# An antibody Fv against an S26 family signal peptidase

The target, an S26 family signal peptidase from a Chloroflexota bacterium: MREVRVRARTPRGLTVLYLLRVKGDSMSPTLEEGHAVIGLSPRLIAVKPGRIIAFQRGADLYIKRALTREGDGWFVVGDNPARSTDSRRFGPVPQSAIRAVAVLGLAPLAFNLRRLLPI

The starting Fv: VH: QVQLVQSGAEVKKPGSSVKVSCKASGYTFTDYGIHWVRQAPGQGLEWMGVIFIKFKYIDYNQRFKGRVTITADESTSTAYMELSSLRSEDTAVYYCARPYEYSFIPAYWGQGTLVTVSS VL: DIVMTQTPLSLSVTPGQPASISCRSSRSSQPNDGRLYAHWYLQKPGQSPQLLIYKNSNRFIGVPDRFSGSGSGTDFTLKISRVEAEDVGVYYCSQTSYMPITFGQGTKLEIK

Structure prediction before any mutation:
Amino acid sequence: MREVRVRARTPRGLTVLYLLRVKGDSMSPTLEEGHAVIGLSPRLIAVKPGRIIAFQRGADLYIKRALTREGDGWFVVGDNPARSTDSRRFGPVPQSAIRAVAVLGLAPLAFNLRRLLPI
Amino acid sequence: QVQLVQSGAEVKKPGSSVKVSCKASGYTFTDYGIHWVRQAPGQGLEWMGVIFIKFKYIDYNQRFKGRVTITADESTSTAYMELSSLRSEDTAVYYCARPYEYSFIPAYWGQGTLVTVSS
Amino acid sequence: DIVMTQTPLSLSVTPGQPASISCRSSRSSQPNDGRLYAHWYLQKPGQSPQLLIYKNSNRFIGVPDRFSGSGSGTDFTLKISRVEAEDVGVYYCSQTSYMPITFGQGTKLEIK
Repeated sequence: MREVRVRARTPRGLTVLYLLRVKGDSMSPTLEEGHAVIGLSPRLIAVKPGRIIAFQRGADLYIKRALTREGDGWFVVGDNPARSTDSRRFGPVPQSAIRAVAVLGLAPLAFNLRRLLPI
Repeated sequence: QVQLVQSGAEVKKPGSSVKVSCKASGYTFTDYGIHWVRQAPGQGLEWMGVIFIKFKYIDYNQRFKGRVTITADESTSTAYMELSSLRSEDTAVYYCARPYEYSFIPAYWGQGTLVTVSS
Repeated sequence: DIVMTQTPLSLSVTPGQPASISCRSSRSSQPNDGRLYAHWYLQKPGQSPQLLIYKNSNRFIGVPDRFSGSGSGTDFTLKISRVEAEDVGVYYCSQTSYMPITFGQGTKLEIK
């Protein structure tokens, strides 16, 4: 969950759209290795409890589910908690580190759309 | 108003199990977590674990590895904590607690359940 | 685990006088890690803990304004501007930013 392939920007140079590729199994079965994820900037779609987010941690980009708000940040957990390093280890993710809210997932071998936001 | 009402005191023998219940009212049960915290006589507070029903998230303090099981019954708005292989040092008051808003901060506490483990 | 260390472990206060309790966490946040906050509880004799202060300085509903909290980094403080008889009990600090959730060892406050 650490790869960014394509970005779209506003006229002011702000990134608003992300296309991400999932690595690892921390979000299994929701997101499997090799899935593509389409995300939108948190400026366009708010982080809320239960939403999947992509965030910067050091040099790496991670994707996890936002569980609770803690201060000015979000406690995140992988959907596969036994295989996930997340806020249980490193604490809440600050709002400033959040790059995208995941909205769609795409399977690598079939063009299957999976809605990642509840409606 | 939020209320958590726990089951009554229990006396148990070493090696047995105890299951404490915590019935919630005054809010939507599945929207919030339930913590379990214990306090040995004359001692401080020790977090045992938490369940968030909506997110299917359960986390345990590793100090209790394999001995504690936290469950919930949505139809009765009741959470349960079961502690197995009881020892005399498990004699304590066991509390359930609901977090403040969508956080992990224990805020609304049950009245406590005394569990006495004696030979 | 994050160890929360309280000082003092007990104090005796004349009614109307101020009181101060310190809590120190065993580590601060790493550069990439989430911020650590302290929460404060009072456990009156024979009662369940009750939340007083959350996220360093926010009073929980119904808590009198003589209670205040502050802190940053690893150092957190609960202050009572004028101690009253009803304030007797054991005070605990806590953190919920990292798992497992941990509590300080407690500070017993008595009236003298």

The site includes the target's strand residues Leu67 to Glu70, Phe75 and Val77, a stretch from Arg88 to Pro92, and Pro49 and Arg57. Binder residues are always marked heavy or light, unmarked residues are the target's, and numbering is sequential along each chain. Every structure and effect here is predicted, and none is measured.

## The aromatic contacts and their neighbours

Light Asp33 forms a salt bridge with Arg57 and touches Phe90, while light Tyr98 lies against Arg89, Phe90 and Gly91. What do glutamate in place of light Asp33 and glycine in place of light Tyr98 do to affinity? They are predicted to lower it sharply. No reliable pose emerges, and the two swaps cannot be judged separately.

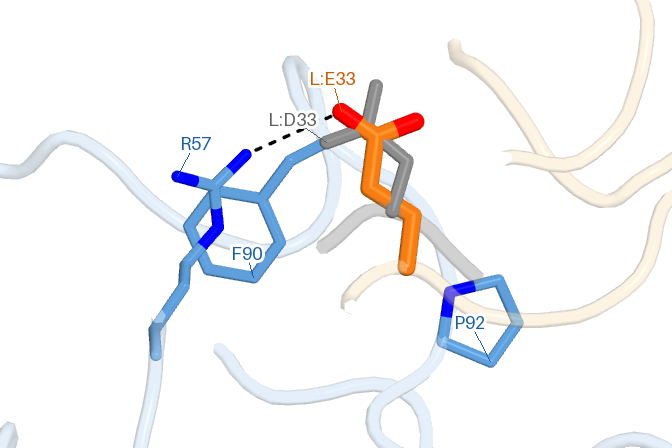
Glutamate in place of light Asp33 near Arg57, Phe90 and Pro92, with the old side chain gray, the new one orange and the target blue. These views use one predicted model apiece and draw its polar contacts as dashes; the text goes by what most predictions agree on, which may be fewer bonds.

Heavy Tyr57 rests on Leu67, Val77 and Arg88. Is arginine in its place worth having? No, predicted binding falls steeply. The variant has no dependable pose, plausibly because a positive charge suits neither two hydrophobic neighbours nor another arginine.

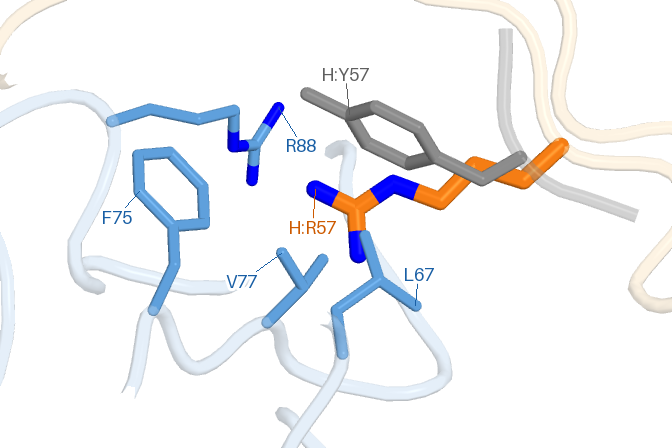
Arginine in place of heavy Tyr57, overlaid on the earlier pose beside Leu67, Val77 and Arg88.

Heavy Ser103 only grazes Thr68, Arg69 and Glu70. How does tyrosine in its place alter the interaction? The modelled interaction is greatly diminished, and the placement becomes uncertain. There may be no room for a ring so close to the strand.

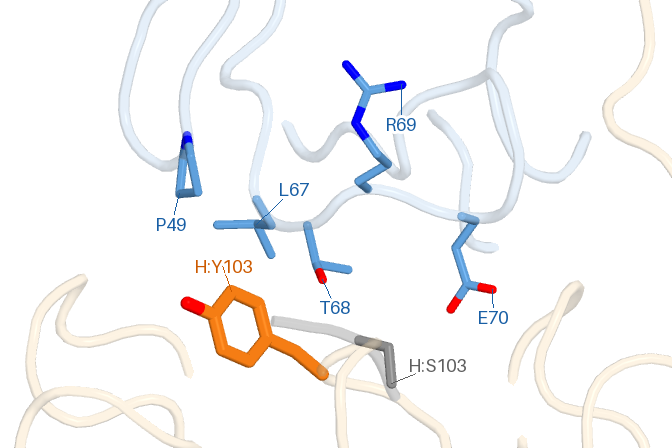
Tyrosine in place of heavy Ser103 near Thr68, Arg69 and Glu70.

What is the effect of arginine in place of light Tyr98, the ring lying along Arg89 to Gly91? Predicted affinity barely moves, so the starting design remains the running best. Arginine still covers Phe90 and Gly91 and hydrogen-bonds to the Arg89 backbone, though heavy Phe104 loses Leu67 and light Gly34 loses its backbone bond to Pro92. A long, flat-tipped side chain can apparently stand in for the ring.

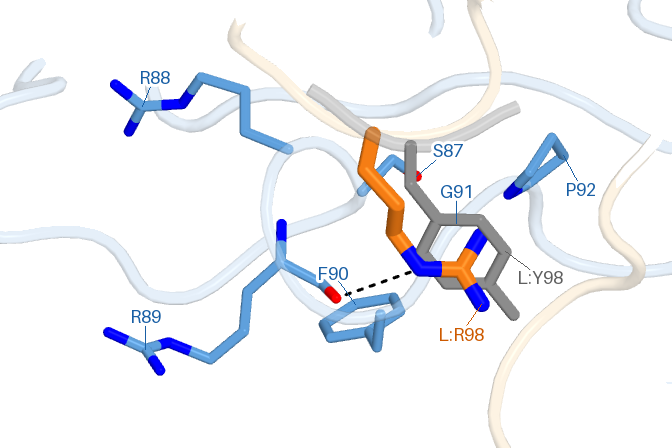
Arginine in place of light Tyr98 beside Arg89, Phe90 and Gly91.

## Around Thr68, Arg69 and Glu70

Heavy Phe104 contacts Leu67 and Phe75 and bonds through its backbone to Glu70. Light Thr96 brushes Glu70, and light Ser97 sits on Pro92. Is lysine in place of heavy Phe104, with asparagine at both light positions, likely to hurt? No, it is predicted to help, and this variant becomes the running best. The lysine keeps the backbone bond, lies against Thr68 and Phe75, and forms a salt bridge with Glu70. Light Asn96 also hydrogen-bonds to Glu70, light Asn97 stays on Pro92, and light Gly34 loses its backbone bond to Phe90. Giving the carboxylate partners may explain the gain, though no swap is isolated.

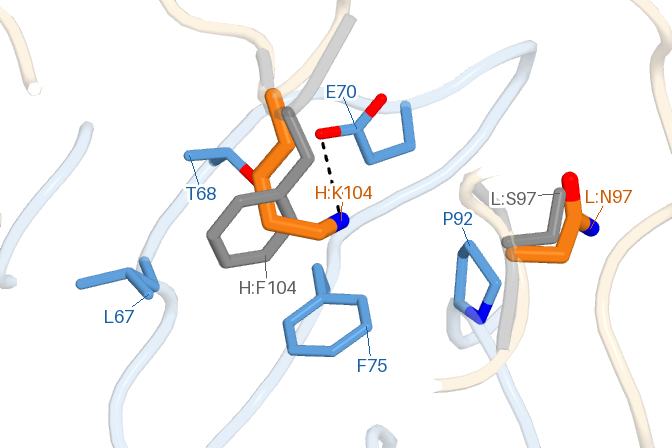
Lysine in place of heavy Phe104 and asparagine in place of light Ser97, with Thr68, Glu70, Phe75 and Pro92.

Heavy Phe52 sits against Leu67 and Thr68, and heavy Ser103 still skims the strand. Are tyrosine in place of heavy Phe52 and valine in place of heavy Ser103 an upgrade? No, they are a large predicted downgrade, with no trustworthy pose. Both add bulk beside the strand, and either could crowd it.

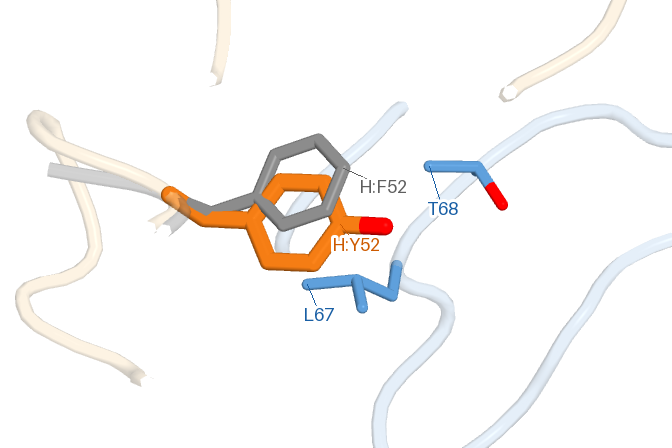
Tyrosine in place of heavy Phe52, overlaid on the earlier pose beside Leu67 and Thr68.

Heavy Tyr102 touches Pro49 and shares a backbone hydrogen bond with Arg69. What does aspartate in its place do to affinity? It raises predicted affinity and is carried forward. The backbone bond survives, a salt bridge with Arg69 appears, and light Lys55 now reaches Gly71. Complementing the arginine's charge seems worth more than covering the proline.

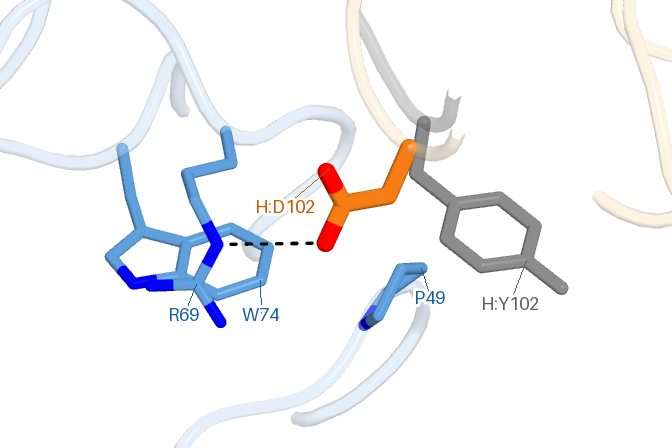
Aspartate in place of heavy Tyr102 near Pro49, Arg69 and Trp74.

Heavy Phe55 covers Pro49, Gly50 and Leu67, heavy Lys104 engages Thr68, Glu70 and Phe75, and light Asn97 meets Pro92. Are alanine in place of heavy Phe55, tyrosine in place of heavy Lys104 and tryptophan in place of light Asn97 worthwhile? No, binding is expected to drop heavily. Without a credible pose, a lost ring, a lost charge and added bulk all remain possible causes.

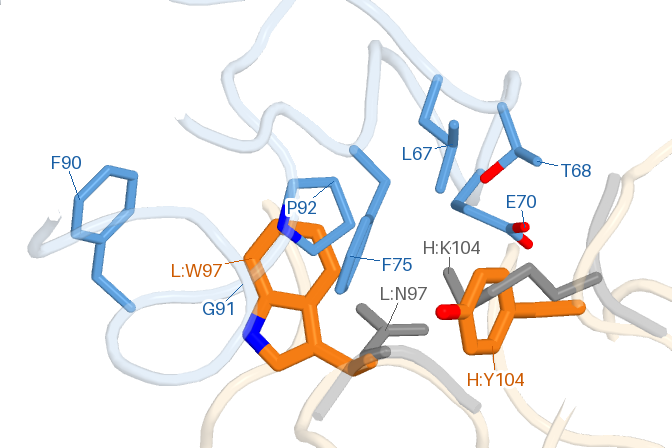
Tyrosine in place of heavy Lys104 and tryptophan in place of light Asn97, overlaid on the earlier pose near Glu70, Phe75 and Pro92.

Light Asn96 hydrogen-bonds to Glu70. How does lysine in its place alter the interaction? The computed interaction is much weaker, and no settled pose is found. Although lysine complements glutamate, it may be too long here, or be repelled by heavy Lys104, which already pairs with Glu70.

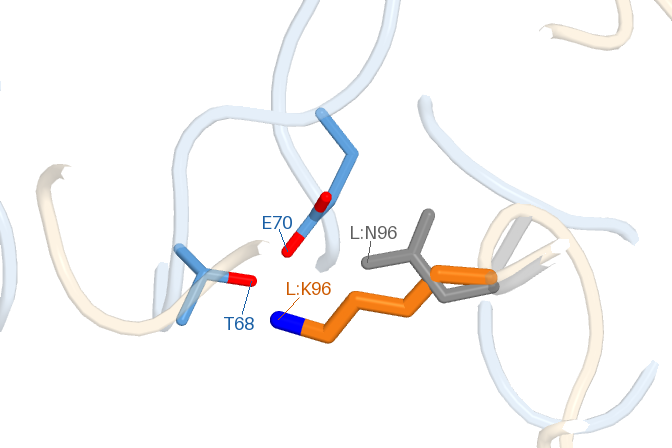
Lysine in place of light Asn96, overlaid on the earlier pose near Thr68 and Glu70.

## Along the strand from Leu67 to Gly71

In the running best, heavy Tyr57 contacts just Leu67 and Val77. What effect does arginine in its place have now? Predicted affinity again decreases greatly, with no reliable pose. The same result in two backgrounds suggests a mismatch with the patch itself.

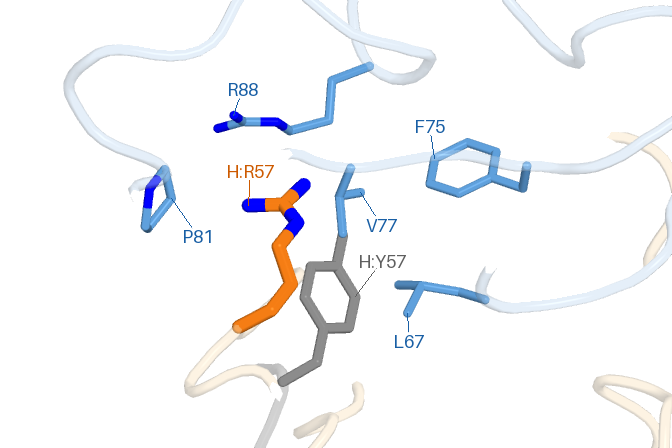
Arginine in place of heavy Tyr57 near Leu67, Val77 and Arg88.

Light Lys55 touches Gly71 and hydrogen-bonds to its backbone. Is leucine in its place likely to hurt? Yes, the predicted loss is large, and the pose is uncertain. Leucine cannot make that bond, but earlier designs manage without it, so the contacts do not fully explain the drop.

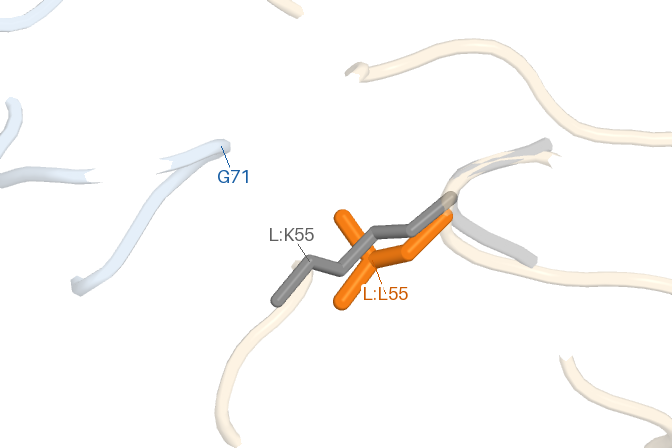
Leucine in place of light Lys55, overlaid on the earlier pose beside Gly71.

Heavy Phe55 still covers Pro49, Gly50 and Leu67, heavy Lys104 holds Glu70, and light Asp33 now only brushes Phe90. Are histidine in place of heavy Phe55, phenylalanine in place of heavy Lys104 and glycine in place of light Asp33 an upgrade? No, they are a steep predicted downgrade, lacking a convincing pose. The salt bridge to Glu70 is necessarily gone, but any of the swaps could contribute.

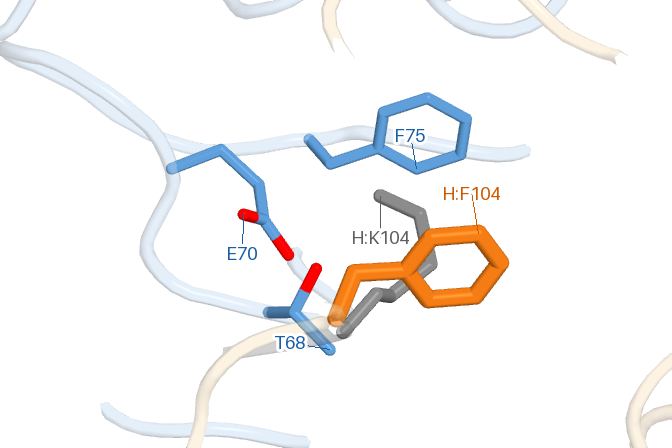
Phenylalanine in place of heavy Lys104, overlaid on the earlier pose with Thr68, Glu70 and Phe75.

Heavy Lys104 hydrogen-bonds to Thr68, pairs with Glu70 and leans on Phe75. What does leucine in its place, alone, do to affinity? It lowers predicted affinity. Leucine keeps the Thr68 and Phe75 packing and the backbone bond to Glu70, but loses the side-chain hydrogen bond and salt bridge. Light Tyr37 also lets go of Asp72 and light Lys55 loses its bond to Gly71, while light Met99 gains a backbone bond with Arg88. Lysine's charged tip therefore seems to add something beyond packing.

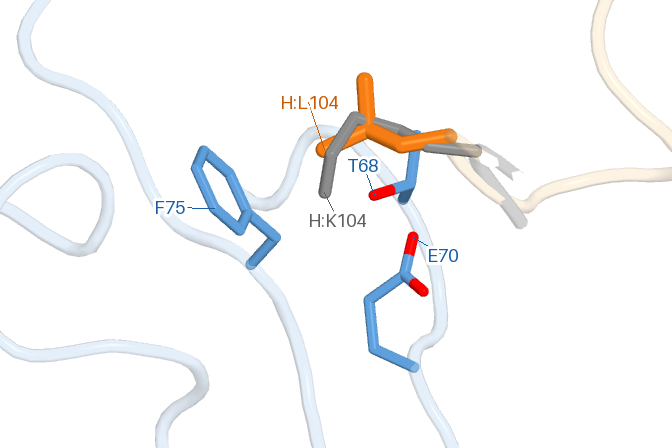
Leucine in place of heavy Lys104 beside Thr68, Glu70 and Phe75.

Heavy Tyr57 rests on Leu67 and Val77, heavy Asp102 pairs with Arg69, and light Asn97 touches Pro92. Are leucine in place of heavy Tyr57, glutamine in place of heavy Asp102 and leucine in place of light Asn97 worth making? No, predicted binding falls a long way. The pose shifts: heavy Leu57 meets Leu67, Asp79 and Pro81, and heavy Gln102 trades Arg69 for Pro49, while light Leu97 stays on Pro92. Heavy Asp59 gains a salt bridge with Arg88, but heavy Lys104 loses its backbone bond to Glu70. The binder appears to slip along the strand, with no single swap clearly responsible.

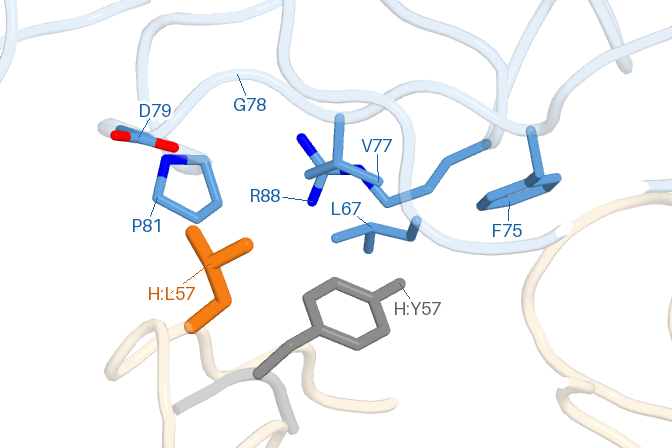
Leucine in place of heavy Tyr57 among Leu67, Val77, Asp79 and Pro81.

## The stretch from Arg88 to Pro92

Light Asp33 hardly reaches Phe90, and light Gly34 has no stable contact. How do serine in place of light Asp33 and alanine in place of light Gly34 alter the interaction? The predicted interaction is enhanced, and both join the running best. The serine hydrogen-bonds to Arg57 and the Phe90 backbone, while the alanine nestles against Pro92 and makes a backbone bond with it. Light Gln30 and Asn32 gain bonds to Arg89 and Arg57 respectively, although light Lys55 loses its bond to Gly71. Together the swaps may seat this loop more firmly.

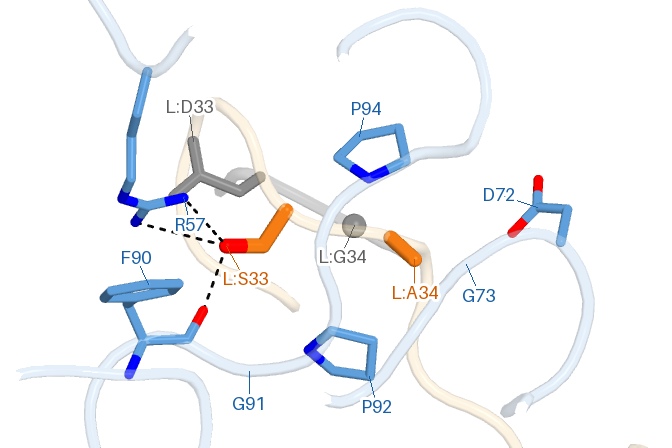
Serine in place of light Asp33 and alanine in place of light Gly34, with Arg57, Phe90 and Pro92.

Heavy Asp59 grazes Arg88, and light Asn97 sits on Pro92. What is the effect of phenylalanine in place of heavy Asp59 with histidine in place of light Asn97? No discernible change in affinity is predicted, and neither is kept. The phenylalanine reaches Leu67, Val77 and Arg88, the histidine adds Gly91, and heavy Tyr57 picks up Arg65 and Asp79. The contacts do not explain why this brings no gain.

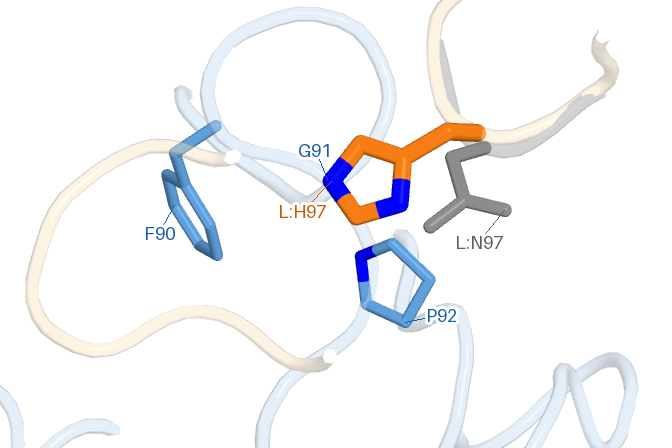
Histidine in place of light Asn97 beside Phe90, Gly91 and Pro92.

Is tryptophan in place of heavy Tyr57, which lies on Leu67 and Val77, likely to hurt? No, it is expected to help, and it is kept. The larger ring spans both residues and Arg88, and light Met99 regains its backbone bond with Arg88. Heavy Asp102 leaves Pro49, and light Gln30 loses its bond to Arg89. A broad aromatic face probably suits both the hydrophobic patch and the arginine.

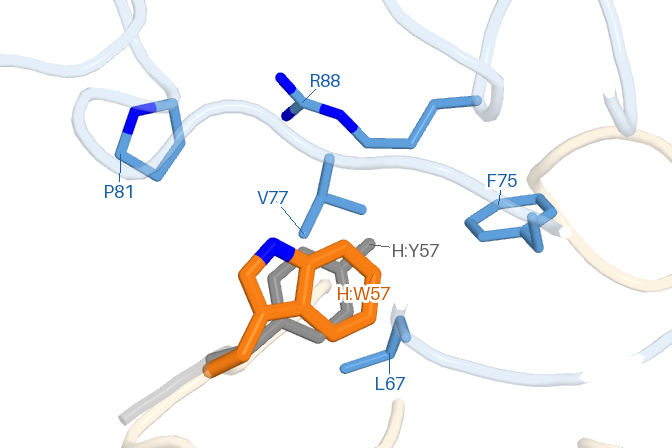
Tryptophan in place of heavy Tyr57 against Leu67, Val77 and Arg88.

## What this target wants

This last variant is the best overall, with a confidently modelled interface and far better predicted binding than the start. It carries heavy Trp57, Asp102 and Lys104, and light Ser33, Ala34, Asn96 and Asn97.

Its sequence: VH: QVQLVQSGAEVKKPGSSVKVSCKASGYTFTDYGIHWVRQAPGQGLEWMGVIFIKFKWIDYNQRFKGRVTITADESTSTAYMELSSLRSEDTAVYYCARPYEDSKIPAYWGQGTLVTVSS VL: DIVMTQTPLSLSVTPGQPASISCRSSRSSQPNSARLYAHWYLQKPGQSPQLLIYKNSNRFIGVPDRFSGSGSGTDFTLKISRVEAEDVGVYYCSQNNYMPITFGQGTKLEIK

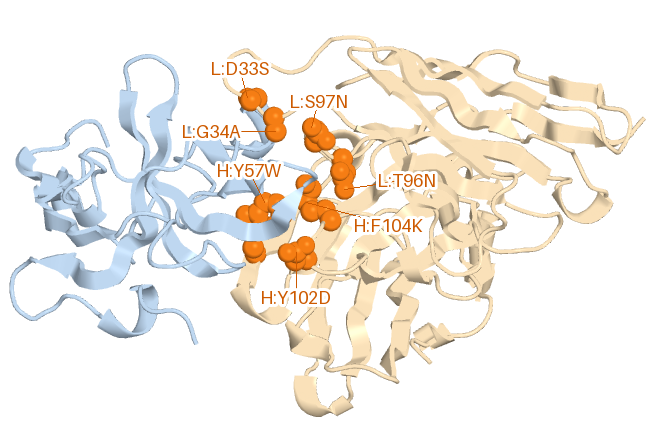
The final complex, with the target pale blue, the binder pale orange and side chains that differ from the start as orange spheres.

The predictions favor aromatic cover around Leu67, with tryptophan at heavy 57 and phenylalanine retained at heavy 52 and 55, though those two change only alongside other swaps. Along the strand they favor polar partners: lysine at heavy 104 and asparagine at light 96 for Glu70, and aspartate at heavy 102 beside Arg69, where the backbone bond persists but the salt bridge is absent from the final model.

Near Arg57, Phe90 and Pro92, they favor the small pair of serine and alanine at light 33 and 34. Light 98 accepts tyrosine or arginine, and light Met99 holds Phe75 and Arg88.

They argue against arginine at heavy 57, bulk at heavy 103, lysine at light 96, and leucine in place of either heavy Lys104 or light Lys55.